A tryptophan on a β-strand marked the site on this WYL domain-containing protein from Spirosoma, pairing its backbone with the second binding loop (CDR2) of the starting nanobody. Every effect on binding described here, like every structure, was predicted by computation rather than measured.

Target sequence: MNTTQPDSVWSIIDSAITTQRVIQIKQNKSWRTLEPYQFGFPKEGRKQLTIYGYYLDIVPDADTPSRWQLVELENVEEIELTNYWFQPRADYTGQTDLMQTIFCQLTAQKKRRKKRLNKPDIIPYSPN

Starting nanobody: EVQLQASGGGLVQPGGSLRLSCAASGIISSIFSMSWYRQAPGKQREVVATINIFDKTSYQDSVEGRFTISRDMAKNTVYLQMNSLKPEDTAVYFCNAFVPDEGDKYYWGQGTQVTVSS

Residues are numbered sequentially along each chain, without an antibody scheme. The tryptophan was target W31, and its backbone partner was binder T57. Beside it, binder K56 lay against target Q24 and W31 and formed a salt bridge with E80, while binder I53 and F54 covered target Y84. Binder F32 in CDR1 and F98 in CDR3 both rested on target L56. Further along CDR3, D104 and Y106 reached the target arginines R89 and R67, respectively. This design served as the first lead.

## Candidate 1: S30P

The CDR1 mutation S30P ranked better than the start and became the current lead. Neither serine nor proline kept a steady contact with the target. The pose shifted, and binder R71 and M73 lost their contacts with target Y125 and P127, respectively. Proline restricts the backbone and may have favored a useful loop shape, but the contacts did not explain the gain.

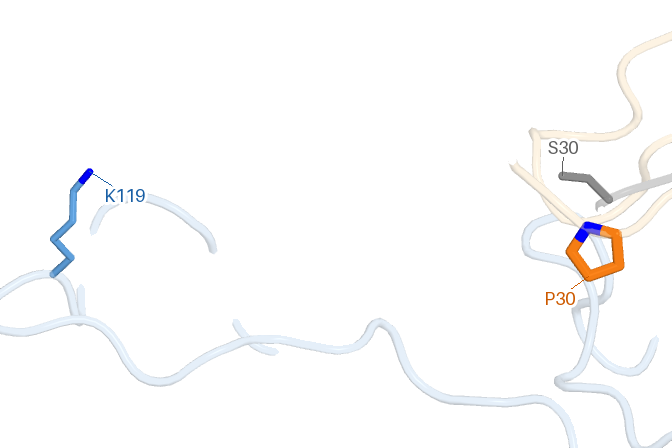
Binder mutation S30P near target K119, with the old side chain in gray, the new one in orange and the target in blue. The close-ups each come from a single predicted structure, whose polar contacts are dashed; only those that persist from model to model count as bonds in the text.

## Candidate 2: T57V/D104E

T57V/D104E was expected to hurt and was dropped. In the current lead, binder T57 only grazed target S30 and W31, whereas D104 hydrogen-bonded to target Y54 and formed a salt bridge with R89. The candidate had no reliable pose. Glutamate keeps the charge but may have been too long for that arrangement, although the loss of the threonine hydroxyl could also have mattered.

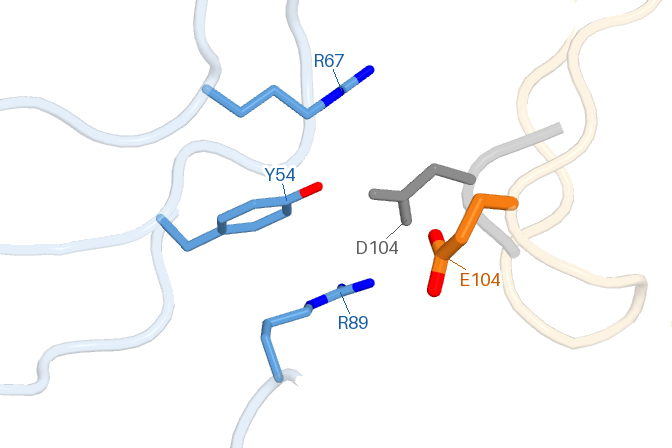
D104E laid onto the earlier design's pose, with target Y54, R67 and R89.

## Candidate 3: Y106D

With Y106D in CDR3, the modelled interaction got stronger, and the mutation was kept. The tyrosine had lain against target V59, P60 and R67, hydrogen-bonding to R67 and the backbone of I58. Aspartate still touched V59 and formed a salt bridge with R67. Pairing the arginine's charge was apparently worth more than the ring's broader coverage.

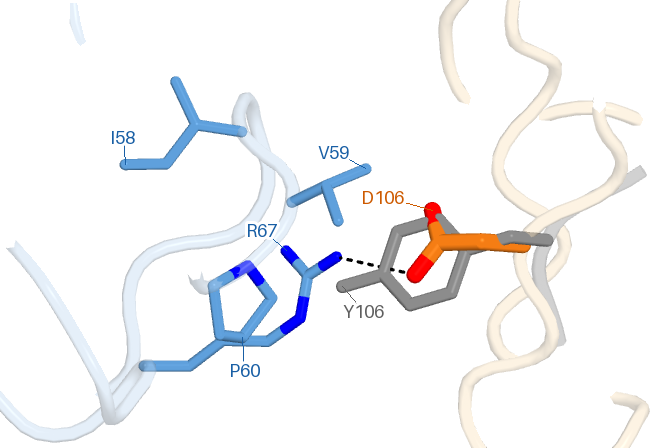
Y106D beside target I58, V59, P60 and R67.

## Candidate 4: I53R/F98L

I53R/F98L ranked far worse, leaving the current lead in place. Binder I53 had rested on target Y84, and binder F98 on target L56 and R67. The candidate could not be placed with confidence, so this comparison alone could not separate the added charge in CDR2 from the lost ring in CDR3.

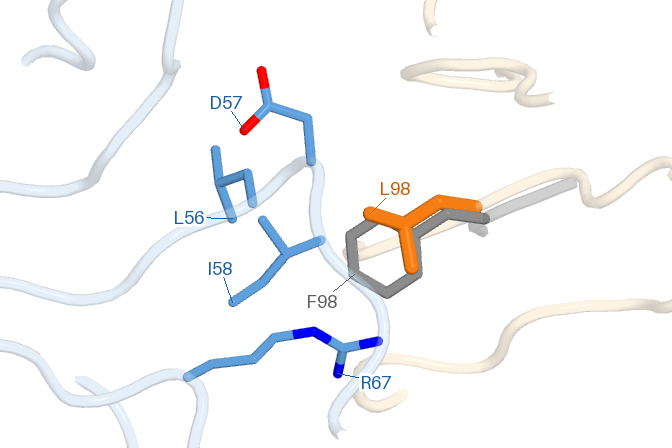
F98L with target L56, D57, I58 and R67.

## Candidate 5: I53R

I53R alone was predicted to be harmless, but it offered no gain and was not kept. Arginine lay against target Y84 as isoleucine had, plausibly using the nonpolar stem of its side chain. The pose shifted, and binder N52 gained a hydrogen bond to target Q24. This pointed to F98L, alone or in combination, as the problem in candidate 4.

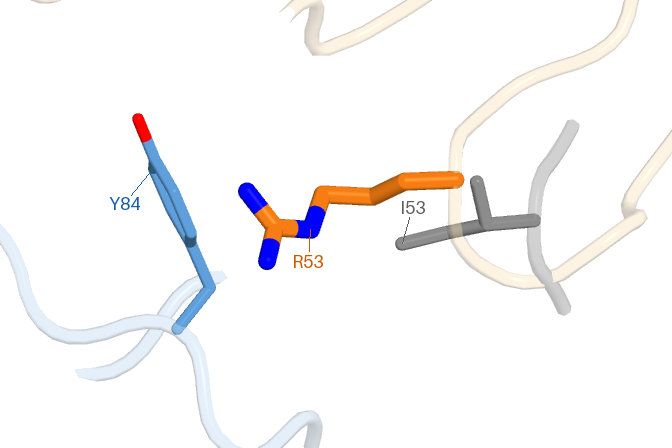
I53R next to target Y84.

## Candidate 6: F54D/Y59M

F54D/Y59M made the nanobody more likely to bind, by the model, and both CDR2 mutations were carried forward. Binder F54 had covered target Q24, T82 and Y84, while aspartate touched only Q24. Binder Y59 had made a backbone hydrogen bond to target S30, which methionine merely brushed. Elsewhere, binder S33 gained contact with target D57, and binder K56 and S58 gained hydrogen bonds to target Q24 and R32, respectively. The benefit may have come from the surrounding residues settling differently, and neither mutation could take sole credit.

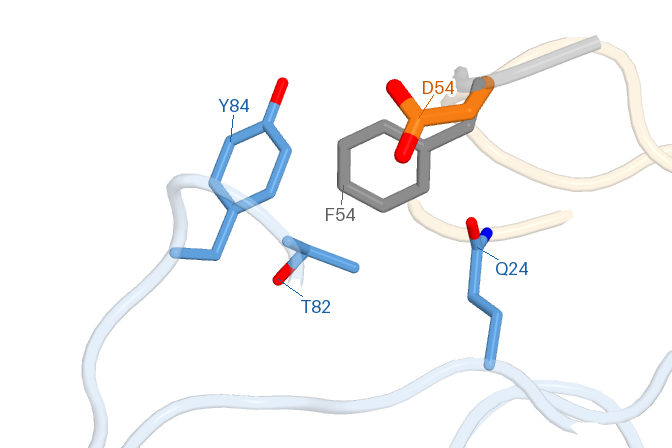
F54D with target Q24, T82 and Y84.

## Candidate 7: S33Y/S58T

S33Y/S58T was predicted to be very harmful and was discarded. Binder S33 had sat against target D57, and binder S58 had touched target S30 and hydrogen-bonded to R32. No dependable pose emerged. Both mutations enlarged a serine, one with a ring and the other with a methyl branch, so crowding at either position was a plausible cause.

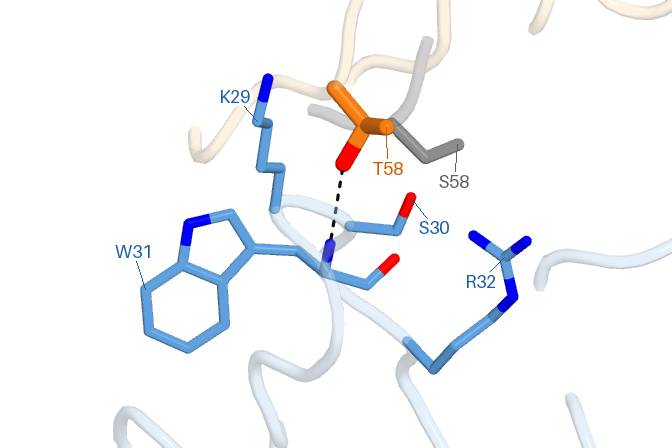
S58T alongside target K29, S30, W31 and R32.

## Candidate 8: K56Y/F98Y

The modelled interaction got much weaker with K56Y/F98Y, and the current lead stood. Tyrosine could not reproduce the salt bridge from binder K56 to target E80, and F98Y added a hydroxyl to a ring that had rested on target L56 and R67. Either might have been costly, but the pose was too uncertain to tell.

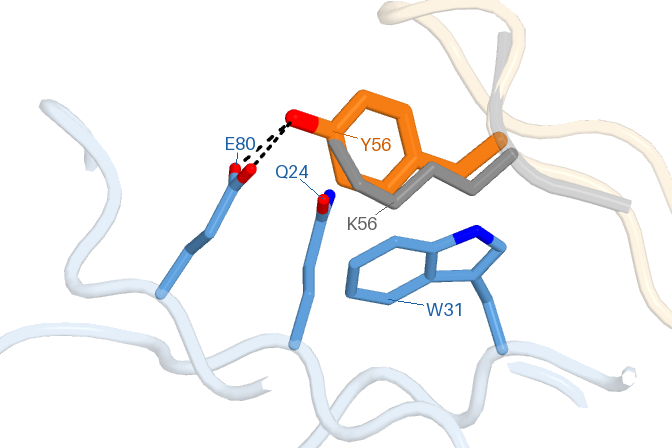
K56Y with target Q24, W31 and E80.

## Candidate 9: D54N/K56L

D54N/K56L ranked far worse and was set aside. Binder D54 had touched target Q24, while K56 had engaged target Q24, W31 and E80. The candidate gave no trustworthy pose. Leucine can mimic lysine's nonpolar stem but lacks its charged, hydrogen-bonding tip. Together with candidate 8, this suggested that K56 mattered, though it was not changed alone in either.

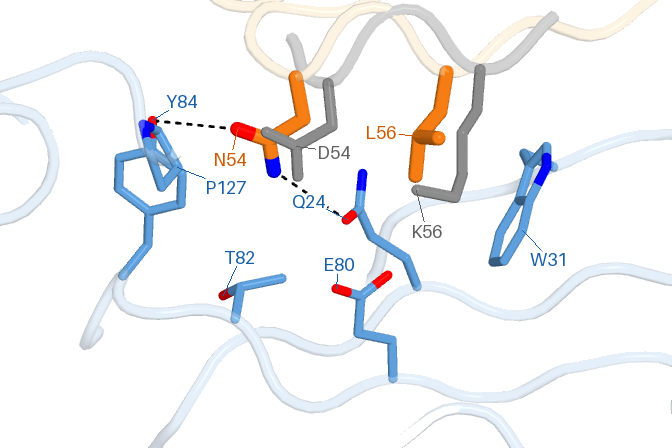
K56L and D54N among target Q24, W31, E80 and Y84.

## Candidate 10: S33T

S33T left the ranking about the same and was not adopted. Threonine preserved the contact with target D57 and added a hydrogen bond to the backbone of target L56. There seemed to be room for a methyl group at this CDR1 position, but the extra bond brought no predicted advantage.

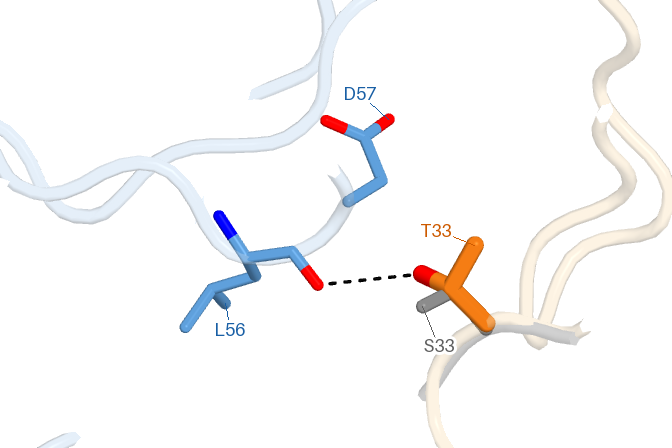
S33T beside target L56 and D57.

## Candidate 11: I53R/G103P

I53R/G103P was expected to help and became the current lead. Arginine kept the contact with target Y84, while binder position 103 had no steady contact before or after. In the shifted pose, binder D54 gained packing and a hydrogen bond with target Y84. Binder S33 and S58 stopped packing against target D57 and S30, respectively, and binder K56 lost its hydrogen bond to target Q24.

Because I53R had been neutral earlier, stiffening of CDR3 by proline was an attractive explanation. However, the arginine now had D54 as a neighbor, so its own effect could have changed.

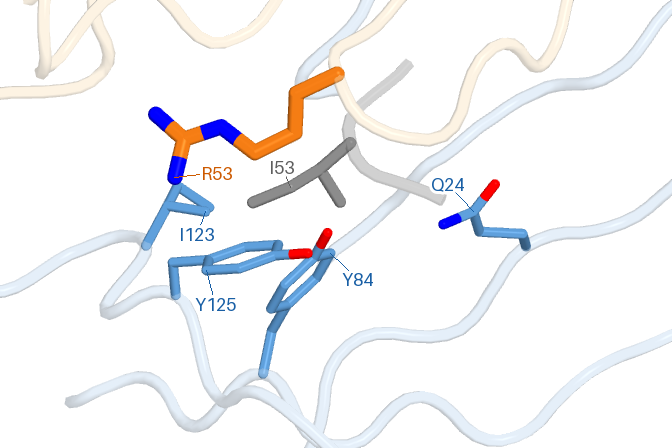
I53R with target Q24, Y84, I123 and Y125.

## Candidate 12: S33T/F98L

S33T/F98L was much less likely to bind, by the model, and was rejected. Binder position 33 traded a hydrogen bond to the backbone of target L56 for one to D57. Leucine at 98 still touched target L56 but no longer reached R67. As the pose moved, binder F32 came off target L56, and binder R53 and D54 lost their packing against target Y84. S33T had been harmless in an earlier lead, making F98L the likelier cause, perhaps because a flat ring suits an arginine better than a branched chain does.

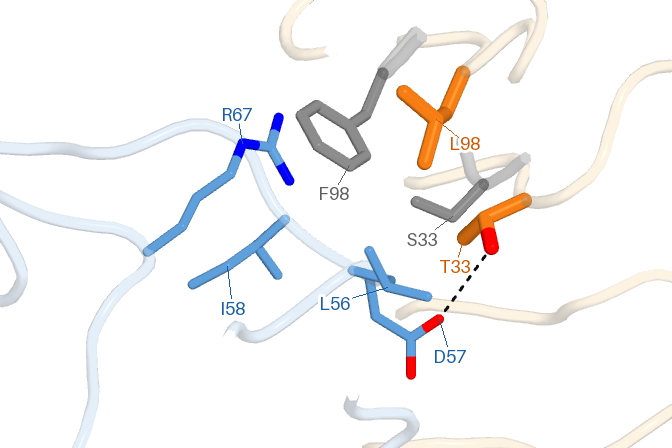
F98L and S33T with target L56, D57, I58 and R67.

## Candidate 13: F32L/S58G

F32L/S58G was expected to hurt badly and went no further. Binder F32 had spanned target T33, L56 and Y84, whereas leucine reached only L56. Binder D54 also lost its packing against target Y84. Position 58 skimmed target S30 and W31 with either residue, so the contacts pointed toward the missing ring, although glycine might also have loosened CDR2.

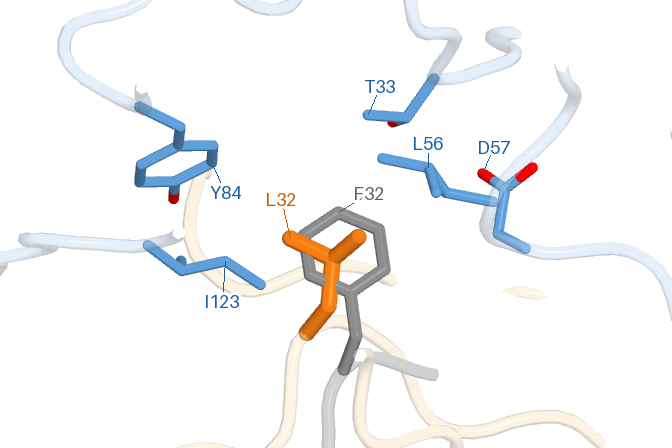
F32L among target T33, L56 and Y84.

## Candidate 14: S58M/D104W

S58M/D104W ranked far worse than the current lead, which was retained. Binder S58 had been only lightly engaged, but D104 had held target Y54 by a hydrogen bond and R89 by a salt bridge. No convincing pose was found. Putting a bulky, neutral ring in place of that acid was a likely cause, though methionine could not be cleared.

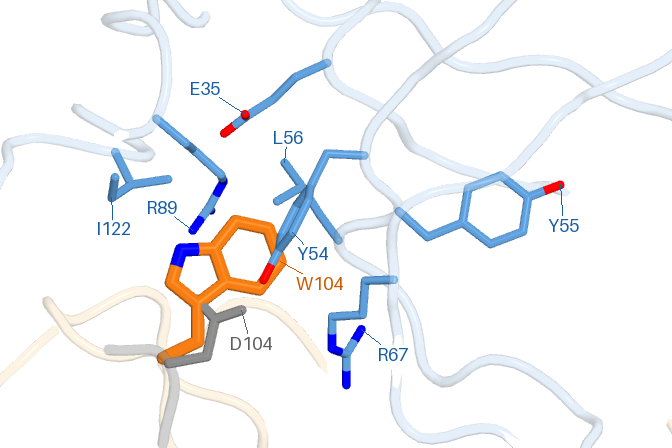
D104W laid onto the earlier design's pose, with target residues including Y54, R67 and R89.

## Candidate 15: D101S

With D101S in CDR3, the modelled interaction became much weaker, so aspartate stayed. Binder D101 had made a backbone hydrogen bond to target R89, and serine kept no steady contact. The pose shifted, bringing binder S58 against target S30 but breaking the hydrogen bonds from binder M59 to target S30 and from binder D104 to target Y54. Since serine has the same backbone, the aspartate probably acted through loop shape or through its charge near the target's arginines.

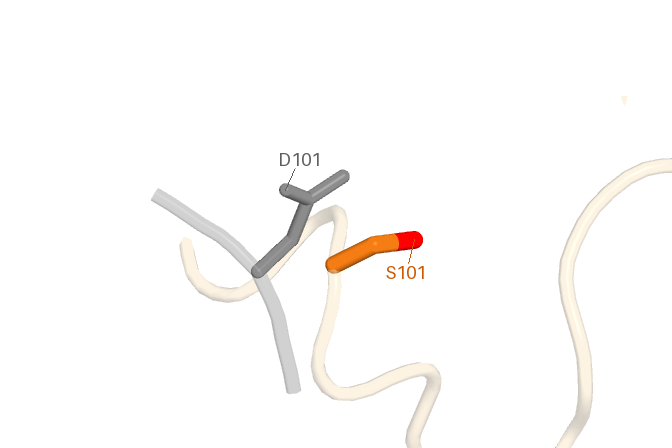
D101S, with the old binder laid onto the new pose and no target residue close enough to be drawn.

## Candidate 16: D106N

D106N was predicted to be harmful and was not kept. The salt bridge to target R67 gave way to glancing contact with V59 and R67. Asparagine is nearly the size of aspartate but neutral, which supported the reading from candidate 3 that charge was what counted here.

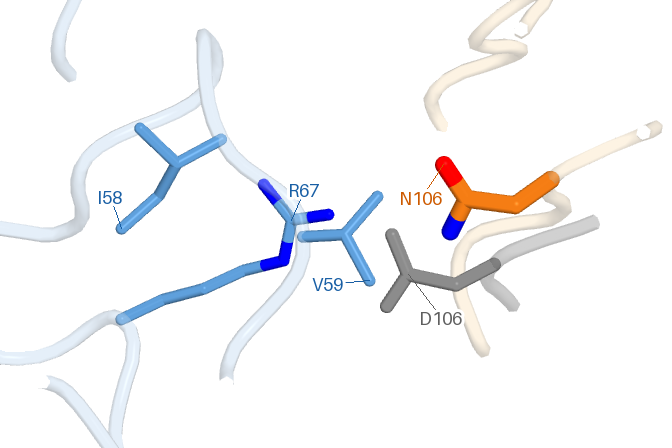
D106N near target I58, V59 and R67.

## Candidate 17: M59Y

M59Y, which restored the starting residue, ranked worse, and methionine remained. Both residues made the backbone hydrogen bond to target S30, and binder S58 even gained contact with that serine. The comparison isolated a preference for methionine in this background, but the contacts did not explain it.

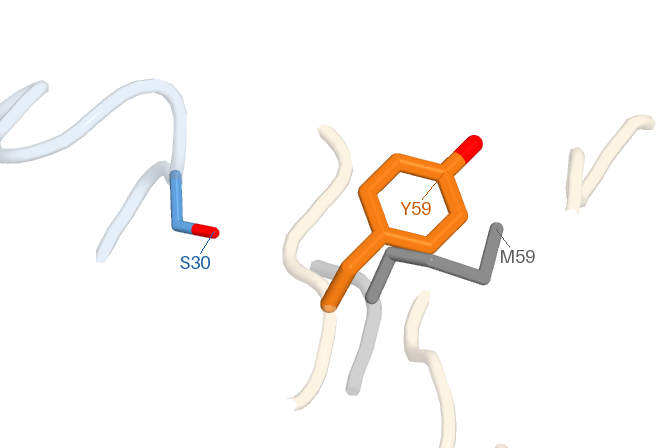
M59Y next to target S30.

## Candidate 18: F32Y

F32Y left the nanobody far less likely to bind, by the model, and was dropped. Tyrosine stayed against target T33 and Y84 and gained a hydrogen bond to Q24, but lost the contact with L56. Accommodating the hydroxyl may have drawn the ring away from that nonpolar partner, at a cost the new bond did not repay.

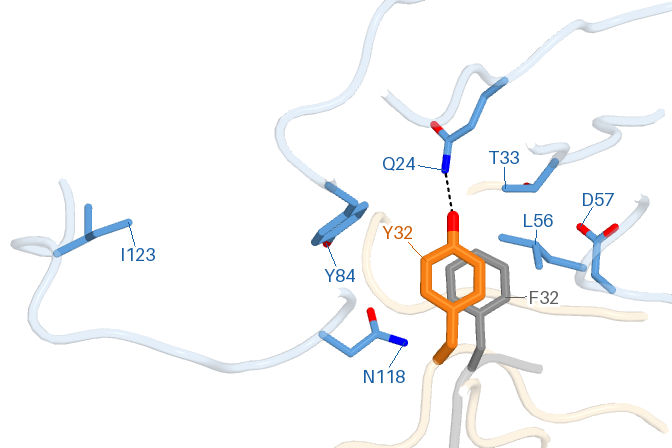
F32Y with target Q24, T33, L56 and Y84.

## The final design and what the target favored

The best design was candidate 11, carrying S30P/I53R/F54D/Y59M/G103P/Y106D. It ranked far better than the start, and its interface was predicted with moderate confidence.

Final nanobody: EVQLQASGGGLVQPGGSLRLSCAASGIISPIFSMSWYRQAPGKQREVVATINRDDKTSMQDSVEGRFTISRDMAKNTVYLQMNSLKPEDTAVYFCNAFVPDEPDKDYWGQGTQVTVSS

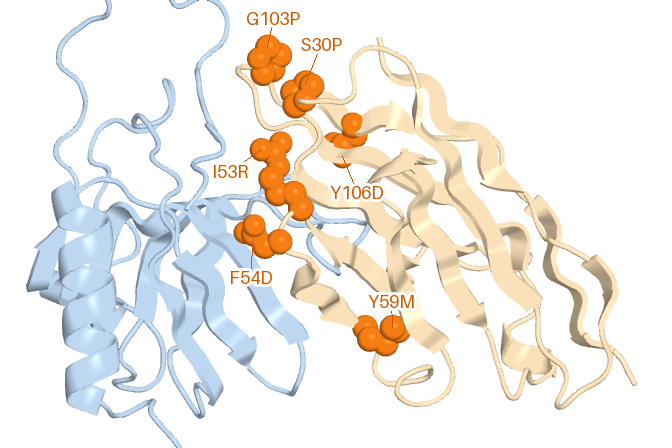
The whole final complex, with the target in pale blue, the binder in pale orange and the side chains that differ from the start as orange spheres.

The predictions favored phenylalanines around target L56, with binder F32 also reaching target T33 and Y84, and binder F98 reaching target R67. Every candidate with leucine or tyrosine at either position ranked far worse, although only F32Y was tested alone.

They also favored an acidic CDR3 facing the target's arginines. Binder D106 paired with target R67, binder D104 with target R89 and Y54, and the unmutated binder E102 with target R112. Single mutations supported aspartate at 101 and 106, while the case for D104 rested on paired mutations.

In CDR2, the modelled interface relied on backbone hydrogen bonds from binder T57 and M59 to target W31 and S30, and on binder K56 lying along target W31 with its charge at E80. Binder D54 hydrogen-bonded to target Q24 and Y84. Binder position 53 accepted isoleucine or arginine, position 33 accepted serine or threonine, and position 59 preferred methionine to tyrosine. Proline was favored at binder position 30, and possibly at 103, without steady target contact.

The predictions argued against neutralizing the CDR3 acids or altering the phenylalanines, and more tentatively against replacing K56 or putting a large ring at binder position 33. An added hydrogen bond was not in itself a sign of improvement, as S33T and F32Y showed.